# Reading an Antibody Interface on a Molybdopterin Synthase Sulfur Carrier Subunit

Target, the sulfur carrier subunit of molybdopterin synthase from Corynebacterium otitidis: MAVVVRLYAGAREAAGAERVVIDHPPETLGGLVAELSRRGGATQAGTGIAEVLSRCSFLGDGRRLDEDAALGGVSTVDVMPPFAGG

Starting binder, an antibody Fv with a heavy chain (HC) and a light chain (LC): VH: EVQLVESGGGLVQPGRSLRLSCAASGFTISDYHMHWVRQAPGKGLEWVSGIDASKGRTGYADSVKGRFTISRDNAKNSLYLQMNSLRAEDTALYYCAKFSWGKGPPDFDRDVWGQGTMVTVSS VL: DIQMTQSPSSVSASVGDRVTITCRATQGILDELAWYQQKPGKAPKLLIYAADTLQSGVPSRFSGSGSGTDFTLTISSLQPEDFATYYCQQRFEAPWTFGGGTKVEIK

Folding the sequences together gives this model.
């Protein structure tokens, strides 16, 4: 089952795309984050995608996912920008 | 029905403390970034503080940093703003809000605002 | 912090007029810009998100455009219920700052 990953703000900038389709998603969110990180990319400020994603929140079909959350039955993952920074 | 209801405002003297509460219904607050926004009488909107959905990390406007603390109680589905060392310039209507995240899923496409609770800091 | 400069600060207009409000960010925010309407004594109401997308239930006379640093809200034909104050807000990075507001008044 494919998963559509939607990215916003700094995560979108780092990934170079607002949308990524993963045809064979990993079993967990943590695996998905690792796969997105391996694709590379950085913000205009030079922050790498792995560092950006480590600060993001994730929603699966509109519900919060923790790193060990199963992706079975999830069709869309939203990568929400880091909030805290100030 | 999705709703936010603020409480805890009032008249206080400078230097004192006040705690605002925001009760949420119709959604789970820990699933969303939650915010406090204030508006001084006759003035514009000012973002005050926020707490992120997943990890509960917090952010503050420079004007309140070190004096205000945002927190949430997931069991009560409630957001709080502890306001210490209050100043006259903190006088404002304080809103609790959930903002939409742009082109996300329908449930979090919608802003939800409370009606506000008034805080007046005066001798 | 990203600052939002909104102009004009006020507009005197008549019913039927086209009203244009601009908002400029101090750095690029992609399309992560929202527009709000606020009437006296009421909480702000979201009109536009993602720079150009109408919130459900918002009349089509409202439109948004722009990306990067320069954004515009347009009311194509002003109606009596549109006399209000309008705010932009960036949602690219915290703090999620607002513009200073534009008051649209009856001429």
């Amino acid at each position: 089952m494919a998963v559509v990953v939607r990215l916003y703000a700094g995560a979108r900038e780092a990934a170079g795309a607002e949308r990524v389709v993963i045809d064979h998603p990993p079993e967990t969110l943590g695996g998905l984050v690792a796969e997105l990180s391996r694709r590379g990319g950085a913000t205009q400020a030079g922050t790498g995608i792995a560092e950006v994603l480590s600060r993001c929140s994730f929603l699966g079909d509109g519900r919060r996912l923790d790193e060990d959350a199963a992706l079975g039955g999830v069709s869309t993952v939203d990568v929400m920008p880091p909030f805290a920074g100030g | 029905e999705v709703q936010l209801v603020e409480s805890g405002g009032g008249l206080v003297q400078p230097g004192r403390s006040l705690r605002l509460s925001c009760a949420a219904s119709g959604f789970t607050i820990s699933d969303y970034h939650m915010h406090w926004v204030r508006q001084a009488p006759g003035k514009g909107l000012e973002w005050v503080s926020g707490i992120d959905a997943s990890k509960g990390r917090t952010g503050y406007a420079d004007s309140v940093k070190g004096r205000f603390t945002i927190s949430r109680d997931n069991a009560k589905n409630s957001l709080y703003l502890q306001m210490n060392s209050l100043r006259a310039e903190d006088t404002a209507l304080y809103y609790c809000a959930k903002f939409s995240w742009g082109k996300g899923p329908p449930d979090f496409d919608r802003d939800v605002w409370g009606q506000g609770t008034m805080v007046t800091v005066s001798s | 912090d990203i600052q939002m400069t909104q102009s004009p600060s006020s507009v005197s207009a008549s019913v039927g007029d086209r009203v244009t409000i601009t908002c400029r960010a101090t750095q690029g925010i992609l399309d992560e810009l929202a527009w709000y309407q606020q009437k006296p004594g009421k909480a702000p109401k979201l009109l536009i998100y993602a720079a150009d997308t109408l919130q459900s239930g918002v009349p089509s006379r409202f439109s948004g455009s722009g990306s990067g640093t320069d954004f515009t809200l347009t009311i194509s034909s002003l109606q009596p219920e549109d006399f209000a104050t309008y705010y932009c807000q960036q949602r690219f990075e915290a703090p999620w700052t607002f513009g200073g507001g534009t008051k649209v008044e009856i001429k």

Structures and outcomes here are all computed, not measured, so read every effect on binding as a prediction. Residues are numbered sequentially along each chain.

## The site

The binder sits over the target's C-terminal tail, where Met80, Pro81, Pro82 and Phe83 form a greasy strip. Beside it lie the positive Arg63 and Arg64 and the negative Asp66 and Glu67. Arg12 and Glu13 flank small Ala9 and Gly10. In the starting model HC covers the tail and the Arg64 side, while LC reaches Ala9, Arg12 and Phe83.

Each design below changes the best design so far and is compared with it.

## Both chains across the tail

Problem: HC Y32T + T58K + W101D and LC A94M come together. HC Tyr32 grazes target Gly62, and HC Thr58 grazes Ala84. HC Trp101 packs on Leu59 and Met80, LC Ala94 on Phe83. What happens to binding of the target when the binder carries all four?

Solution: Binding probably deteriorates, and the starting binder stays in place. The model finds no trustworthy placement for the new side chains. Asp101 puts a charge where an aromatic ring met greasy residues, a plausible cost, but the four substitutions cannot be separated.

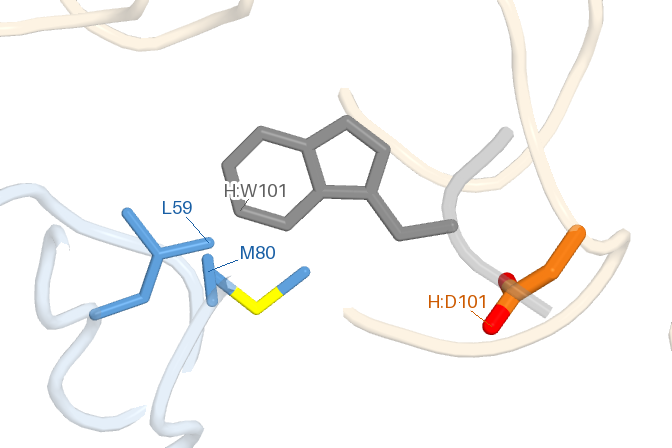
HC W101D laid onto the earlier pose, old side chain gray, new one orange, target Leu59 and Met80 blue. These views use one predicted model apiece and draw its polar contacts as dashes; the description keeps to bonds found in a majority of the models.

Problem: HC I51Y joins LC D31N + E32Y + F92A. HC Ile51 grazes target Phe83. LC Asp31 forms a salt bridge with Arg12, LC Glu32 hydrogen-bonds to the backbone of Ala9 and packs on it, and LC Phe92 also packs on Ala9. Can you tell me, please, whether binding to the target gets worse or better with this variant?

Solution: Worse, most likely; the starting binder is kept. Again no reliable pose emerges. Losing the negative charge opposite Arg12 may contribute, though the group hides each share.

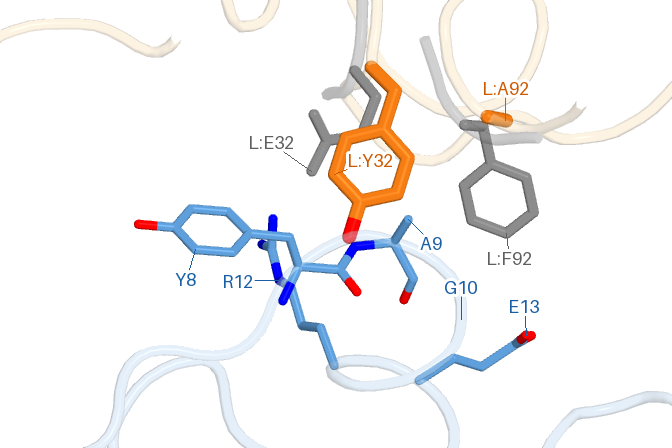
LC E32Y and F92A laid onto the earlier pose, near target Tyr8, Ala9, Gly10, Arg12 and Glu13.

## CDR-H3 and CDR-H2

Problem: HC Gly104 lightly touches target Arg6, Tyr8 and Asp78. Could I trouble you to assess whether HC G104D turns this binder into a better or a worse binder?

Solution: Neither, by prediction; it stays comparable and is not carried forward. Asp104 grazes only Arg6. Elsewhere, HC Asp31 gains a salt bridge with Arg64, and HC Arg72 no longer crowds that like charge. Position 104 touches the target so lightly that a small effect is unsurprising.

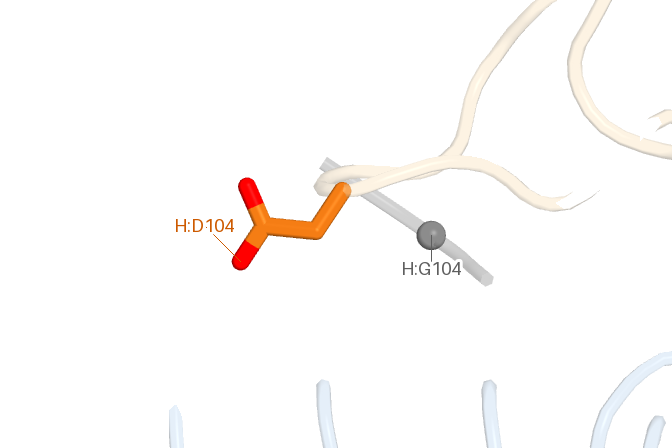
HC G104D, with the old binder laid onto the new pose; no target residue is close enough to be drawn.

Problem: HC Ser54 packs on target Ser57 and Arg64, and its backbone hydrogen-bonds to Ser57. What happens to binding of the target when the binder carries HC S54N?

Solution: Binding probably stays level, so Ser54 remains. Asn54 repeats those contacts, and HC Phe108 now packs on Tyr8. Both side chains are small and polar, which may be why little changes.

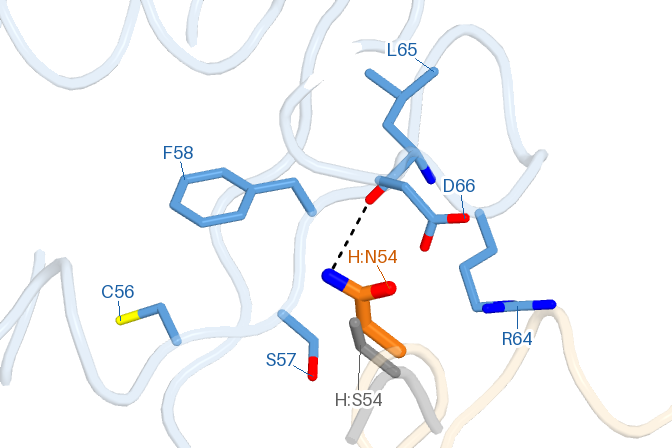
HC S54N near target Cys56, Ser57, Phe58, Arg64, Leu65 and Asp66.

Problem: HC A53P + W101F are combined with LC E32D + A94G. HC Ala53 grazes target Ser57 and Arg64; HC Trp101 packs on Leu59 and Met80. LC Glu32 holds Ala9 by packing and a hydrogen bond to its backbone, and LC Ala94 packs on Phe83. Can you tell me, please, whether binding to the target gets worse or better with this variant?

Solution: Better, most likely, and it becomes the best design so far. HC Pro53 packs on Ser57, and HC Phe101 on Tyr8, Met80 and Pro81. LC Asp32 still packs on Ala9, while LC Gly94 only grazes Pro82 and Phe83. HC Ser30 gains a hydrogen bond to Arg64; the HC Ser54 backbone bond to Ser57 goes. Phe101 keeps an aromatic ring on the greasy strip, which may help, but no single substitution can claim the gain.

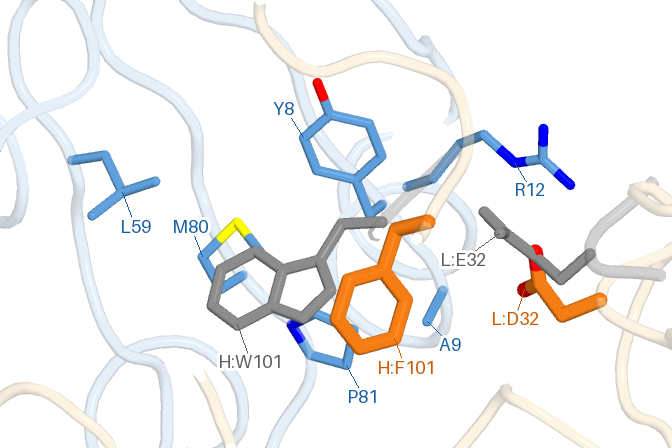
HC W101F and LC E32D near target Tyr8, Ala9, Arg12, Leu59, Met80 and Pro81.

## CDR-L3 and its partners

Problem: LC Gly94 skims target Pro82 and Phe83. Could I trouble you to assess whether LC G94W turns this binder into a better or a worse binder?

Solution: A far worse binder, by prediction; Gly94 stays. The model cannot place Trp94 with confidence. Its bulk probably finds too little room beside the tail.

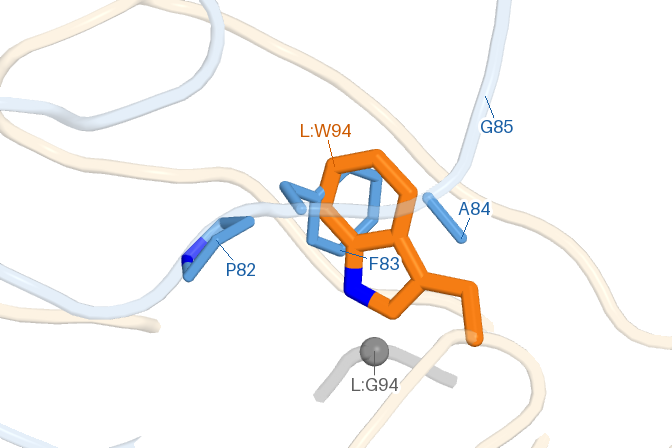
LC G94W laid onto the earlier pose, near target Pro82, Phe83, Ala84 and Gly85.

Problem: HC D31E + K55S + F101L arrive with LC F92R. HC Asp31 packs on target Arg63 and hydrogen-bonds to the backbone of Arg64; HC Lys55 does the same to the backbone of Ser54. HC Phe101 packs on Tyr8, Met80 and Pro81, LC Phe92 on Ala9 and Gly10. What happens to binding of the target when the binder carries all four?

Solution: Binding probably deteriorates sharply, and none is kept. No dependable pose remains. Two aromatic rings vanish at once, a likely cost, yet the set does not show which change matters most.

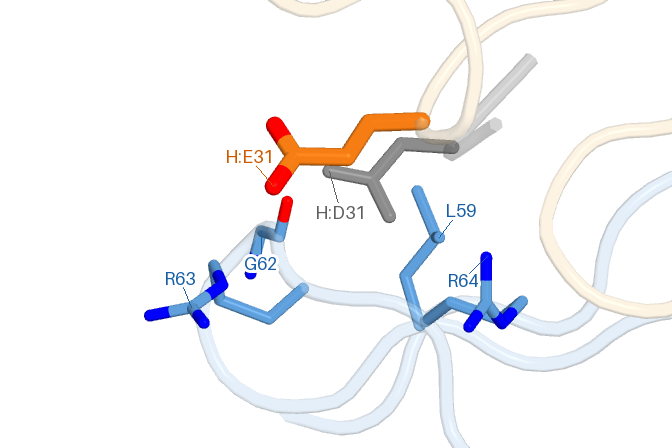
HC D31E laid onto the earlier pose, near target Leu59, Gly62, Arg63 and Arg64.

Problem: LC Trp96 packs on target Pro81 and Phe83. Can you tell me, please, whether binding to the target gets worse or better with the LC W96F variant?

Solution: Better, most likely, making this the best design so far. Phe96 keeps both contacts, and the backbones of LC Phe92 and target Gly10 now hydrogen-bond. A smaller aromatic ring may fit the strip more comfortably.

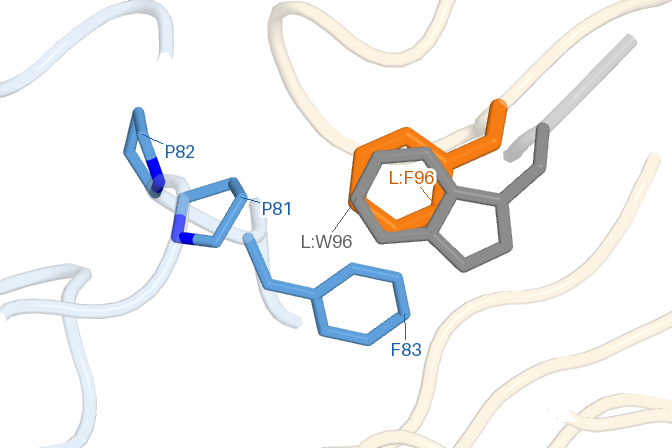
LC W96F near target Pro81, Pro82 and Phe83.

Problem: LC Phe96 now packs on target Pro81 and Phe83. Could I trouble you to assess whether LC F96Y turns this binder into a better or a worse binder?

Solution: A worse binder, by prediction; Phe96 stays. Tyr96 keeps Phe83 but loses Pro81. Also gone are the LC Asp32 salt bridge with Arg12 and the backbone bond between LC Phe92 and Gly10, while HC Arg72 again nears Arg64. The added hydroxyl probably suits this greasy spot poorly.

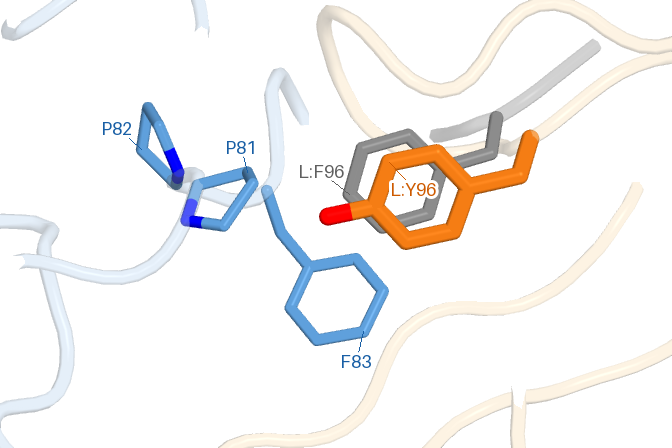
LC F96Y near target Pro81, Pro82 and Phe83.

## CDR-H2 and CDR-L3 astride the tail

Problem: HC Pro53 packs on target Ser57. What happens to binding of the target when the binder carries HC P53L?

Solution: Binding probably deteriorates, so Pro53 stays. Leu53 actually touches more: Ser57, Leu59, Arg64 and Met80. HC His35 also gains Phe83. But HC Arg57 loses its hydrogen bond to the backbone of Ser54, and backbone bonds from LC Phe92 to Gly10 and LC Gly94 to Pro82 disappear. The larger side chain may gain its contacts at the expense of those bonds.

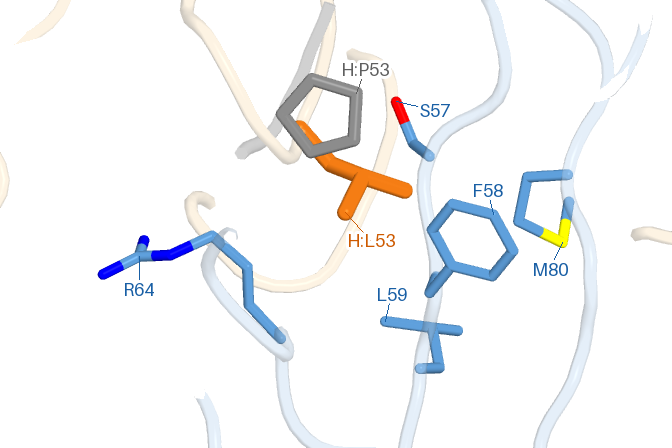
HC P53L near target Ser57, Phe58, Leu59, Arg64 and Met80.

Problem: LC Gly94 shares a backbone-to-backbone hydrogen bond with target Pro82. Can you tell me, please, whether binding to the target gets worse or better with the LC G94D variant?

Solution: Far worse, most likely; Gly94 stays. Asp94 packs on Phe83 and Ala84 and hydrogen-bonds to the backbone of Ala84, but the Pro82 bond is lost. LC Phe92 lets go of Gly10, and HC Asp31 no longer packs on Arg63. Even a modest side chain may be too large here.

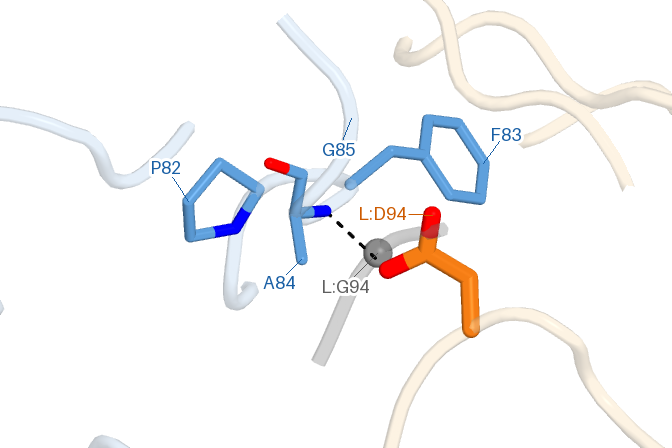
LC G94D near target Pro82, Phe83, Ala84 and Gly85.

## CDR-H2, CDR-H1 and CDR-L1 by the charged patches

Problem: HC Ser54 now only brushes target Ser57, Phe58, Arg64, Leu65 and Asp66. Could I trouble you to assess whether HC S54Y turns this binder into a better or a worse binder?

Solution: A better binder, by prediction, and the best design so far. Tyr54 packs on Ser57, Asp66 and Glu67, though HC Arg57 loses a hydrogen bond to the backbone of Arg55. The larger side chain probably covers ground that serine cannot.

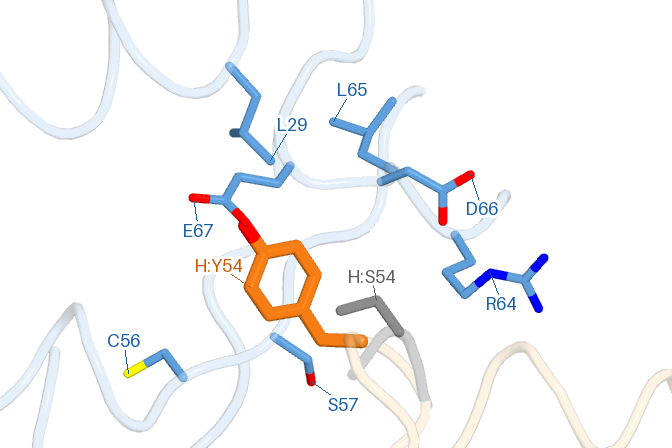
HC S54Y near target Leu29, Cys56, Ser57, Arg64, Leu65, Asp66 and Glu67.

Problem: HC Asp31 packs on target Arg63 and hydrogen-bonds to the backbone of Arg64. What happens to binding of the target when the binder carries HC D31E alone?

Solution: Binding probably deteriorates, and Asp31 stays. Glu31 has no steady contact. HC Lys55 loses a salt bridge with Glu67, and HC Phe108 loses Tyr8 and Met80. Since the charge is unchanged, the extra length is the likely problem.

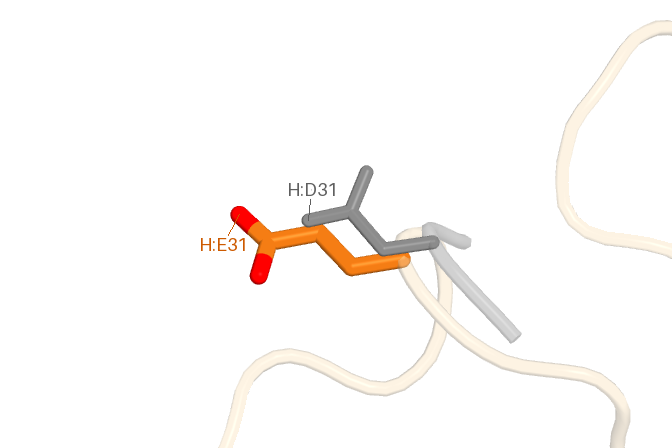
HC D31E, with the old binder laid onto the new pose; no target residue is close enough to be drawn.

Problem: LC Leu30 packs on target Arg12 and Glu13. Can you tell me, please, whether binding to the target gets worse or better with the LC L30A variant?

Solution: Better, most likely, and it becomes the best design so far. Ala30 merely grazes Glu13, while HC Tyr54 adds Phe58 and HC Lys55 packs on Glu67. Greasy leucine was perhaps a poor match for two charged neighbors.

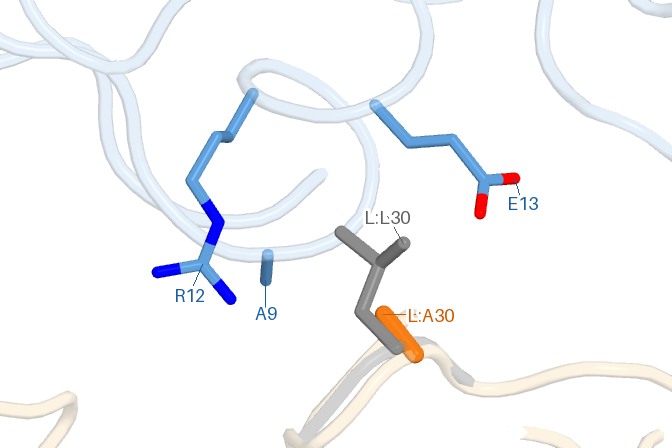
LC L30A near target Ala9, Arg12 and Glu13.

## The centers of CDR-L3 and CDR-H3

Problem: LC Pro95 makes no steady contact with the target. Could I trouble you to assess whether LC P95L turns this binder into a better or a worse binder?

Solution: A far worse binder, by prediction; Pro95 stays. No credible pose is found, and contacts do not explain why. Proline's rigidity may help shape the loop.

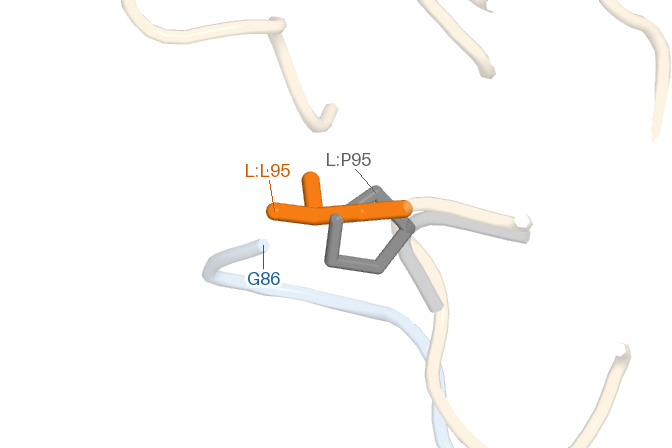
LC P95L laid onto the earlier pose, near target Gly86.

Problem: HC Phe101 packs on target Pro81. What happens to binding of the target when the binder carries HC F101L alone?

Solution: Binding probably deteriorates sharply, so Phe101 stays. Leu101 has no convincing pose. It is greasy too, so the missing aromatic ring is the likely loss.

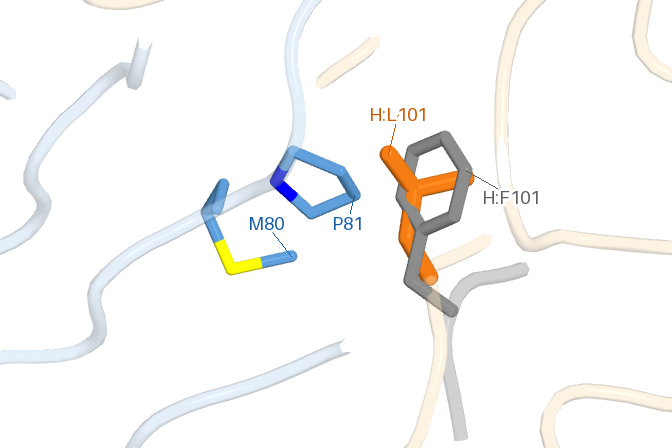
HC F101L near target Met80 and Pro81.

## The resulting interface

The best design overall is the one that added LC L30A. It also carries HC A53P + S54Y + W101F and LC E32D + A94G + W96F, and is predicted to bind far better than the starting binder.

Final binder: VH: EVQLVESGGGLVQPGRSLRLSCAASGFTISDYHMHWVRQAPGKGLEWVSGIDPYKGRTGYADSVKGRFTISRDNAKNSLYLQMNSLRAEDTALYYCAKFSFGKGPPDFDRDVWGQGTMVTVSS VL: DIQMTQSPSSVSASVGDRVTITCRATQGIADDLAWYQQKPGKAPKLLIYAADTLQSGVPSRFSGSGSGTDFTLTISSLQPEDFATYYCQQRFEGPFTFGGGTKVEIK

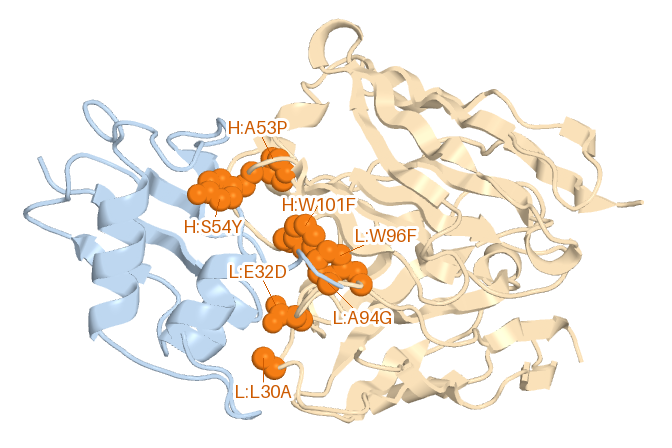
The whole final complex, target pale blue and binder pale orange, with side chains that differ from the start as orange spheres.

## What this target wants from a binder

The predictions favor aromatic rings on the greasy tail: phenylalanine at HC 101, against Pro81, and at LC 96, against Pro81 and Phe83. Leucine at 101 and tyrosine at 96 both fare worse. At HC 54, tyrosine reaches Phe58, Leu65, Asp66 and Glu67, whereas asparagine does no more than serine.

Charge needs the right length. HC Asp31 suits Arg63 and Arg64, and glutamate does not replace it. LC Asp31 and Asp32 both pair with Arg12 in the final model, but their substitutions were tested only in groups, so their individual value is unsettled.

Space matters as much. Keep glycine at LC 94, where tryptophan and aspartate are each predicted to be far worse, and proline at LC 95. Proline at HC 53 is favored over leucine, though its advantage over alanine was never isolated. Alanine is favored over leucine at LC 30. Above all, avoid judging a substitution by its own contacts alone: HC P53L and LC G94D both gain some, yet are predicted to bind worse.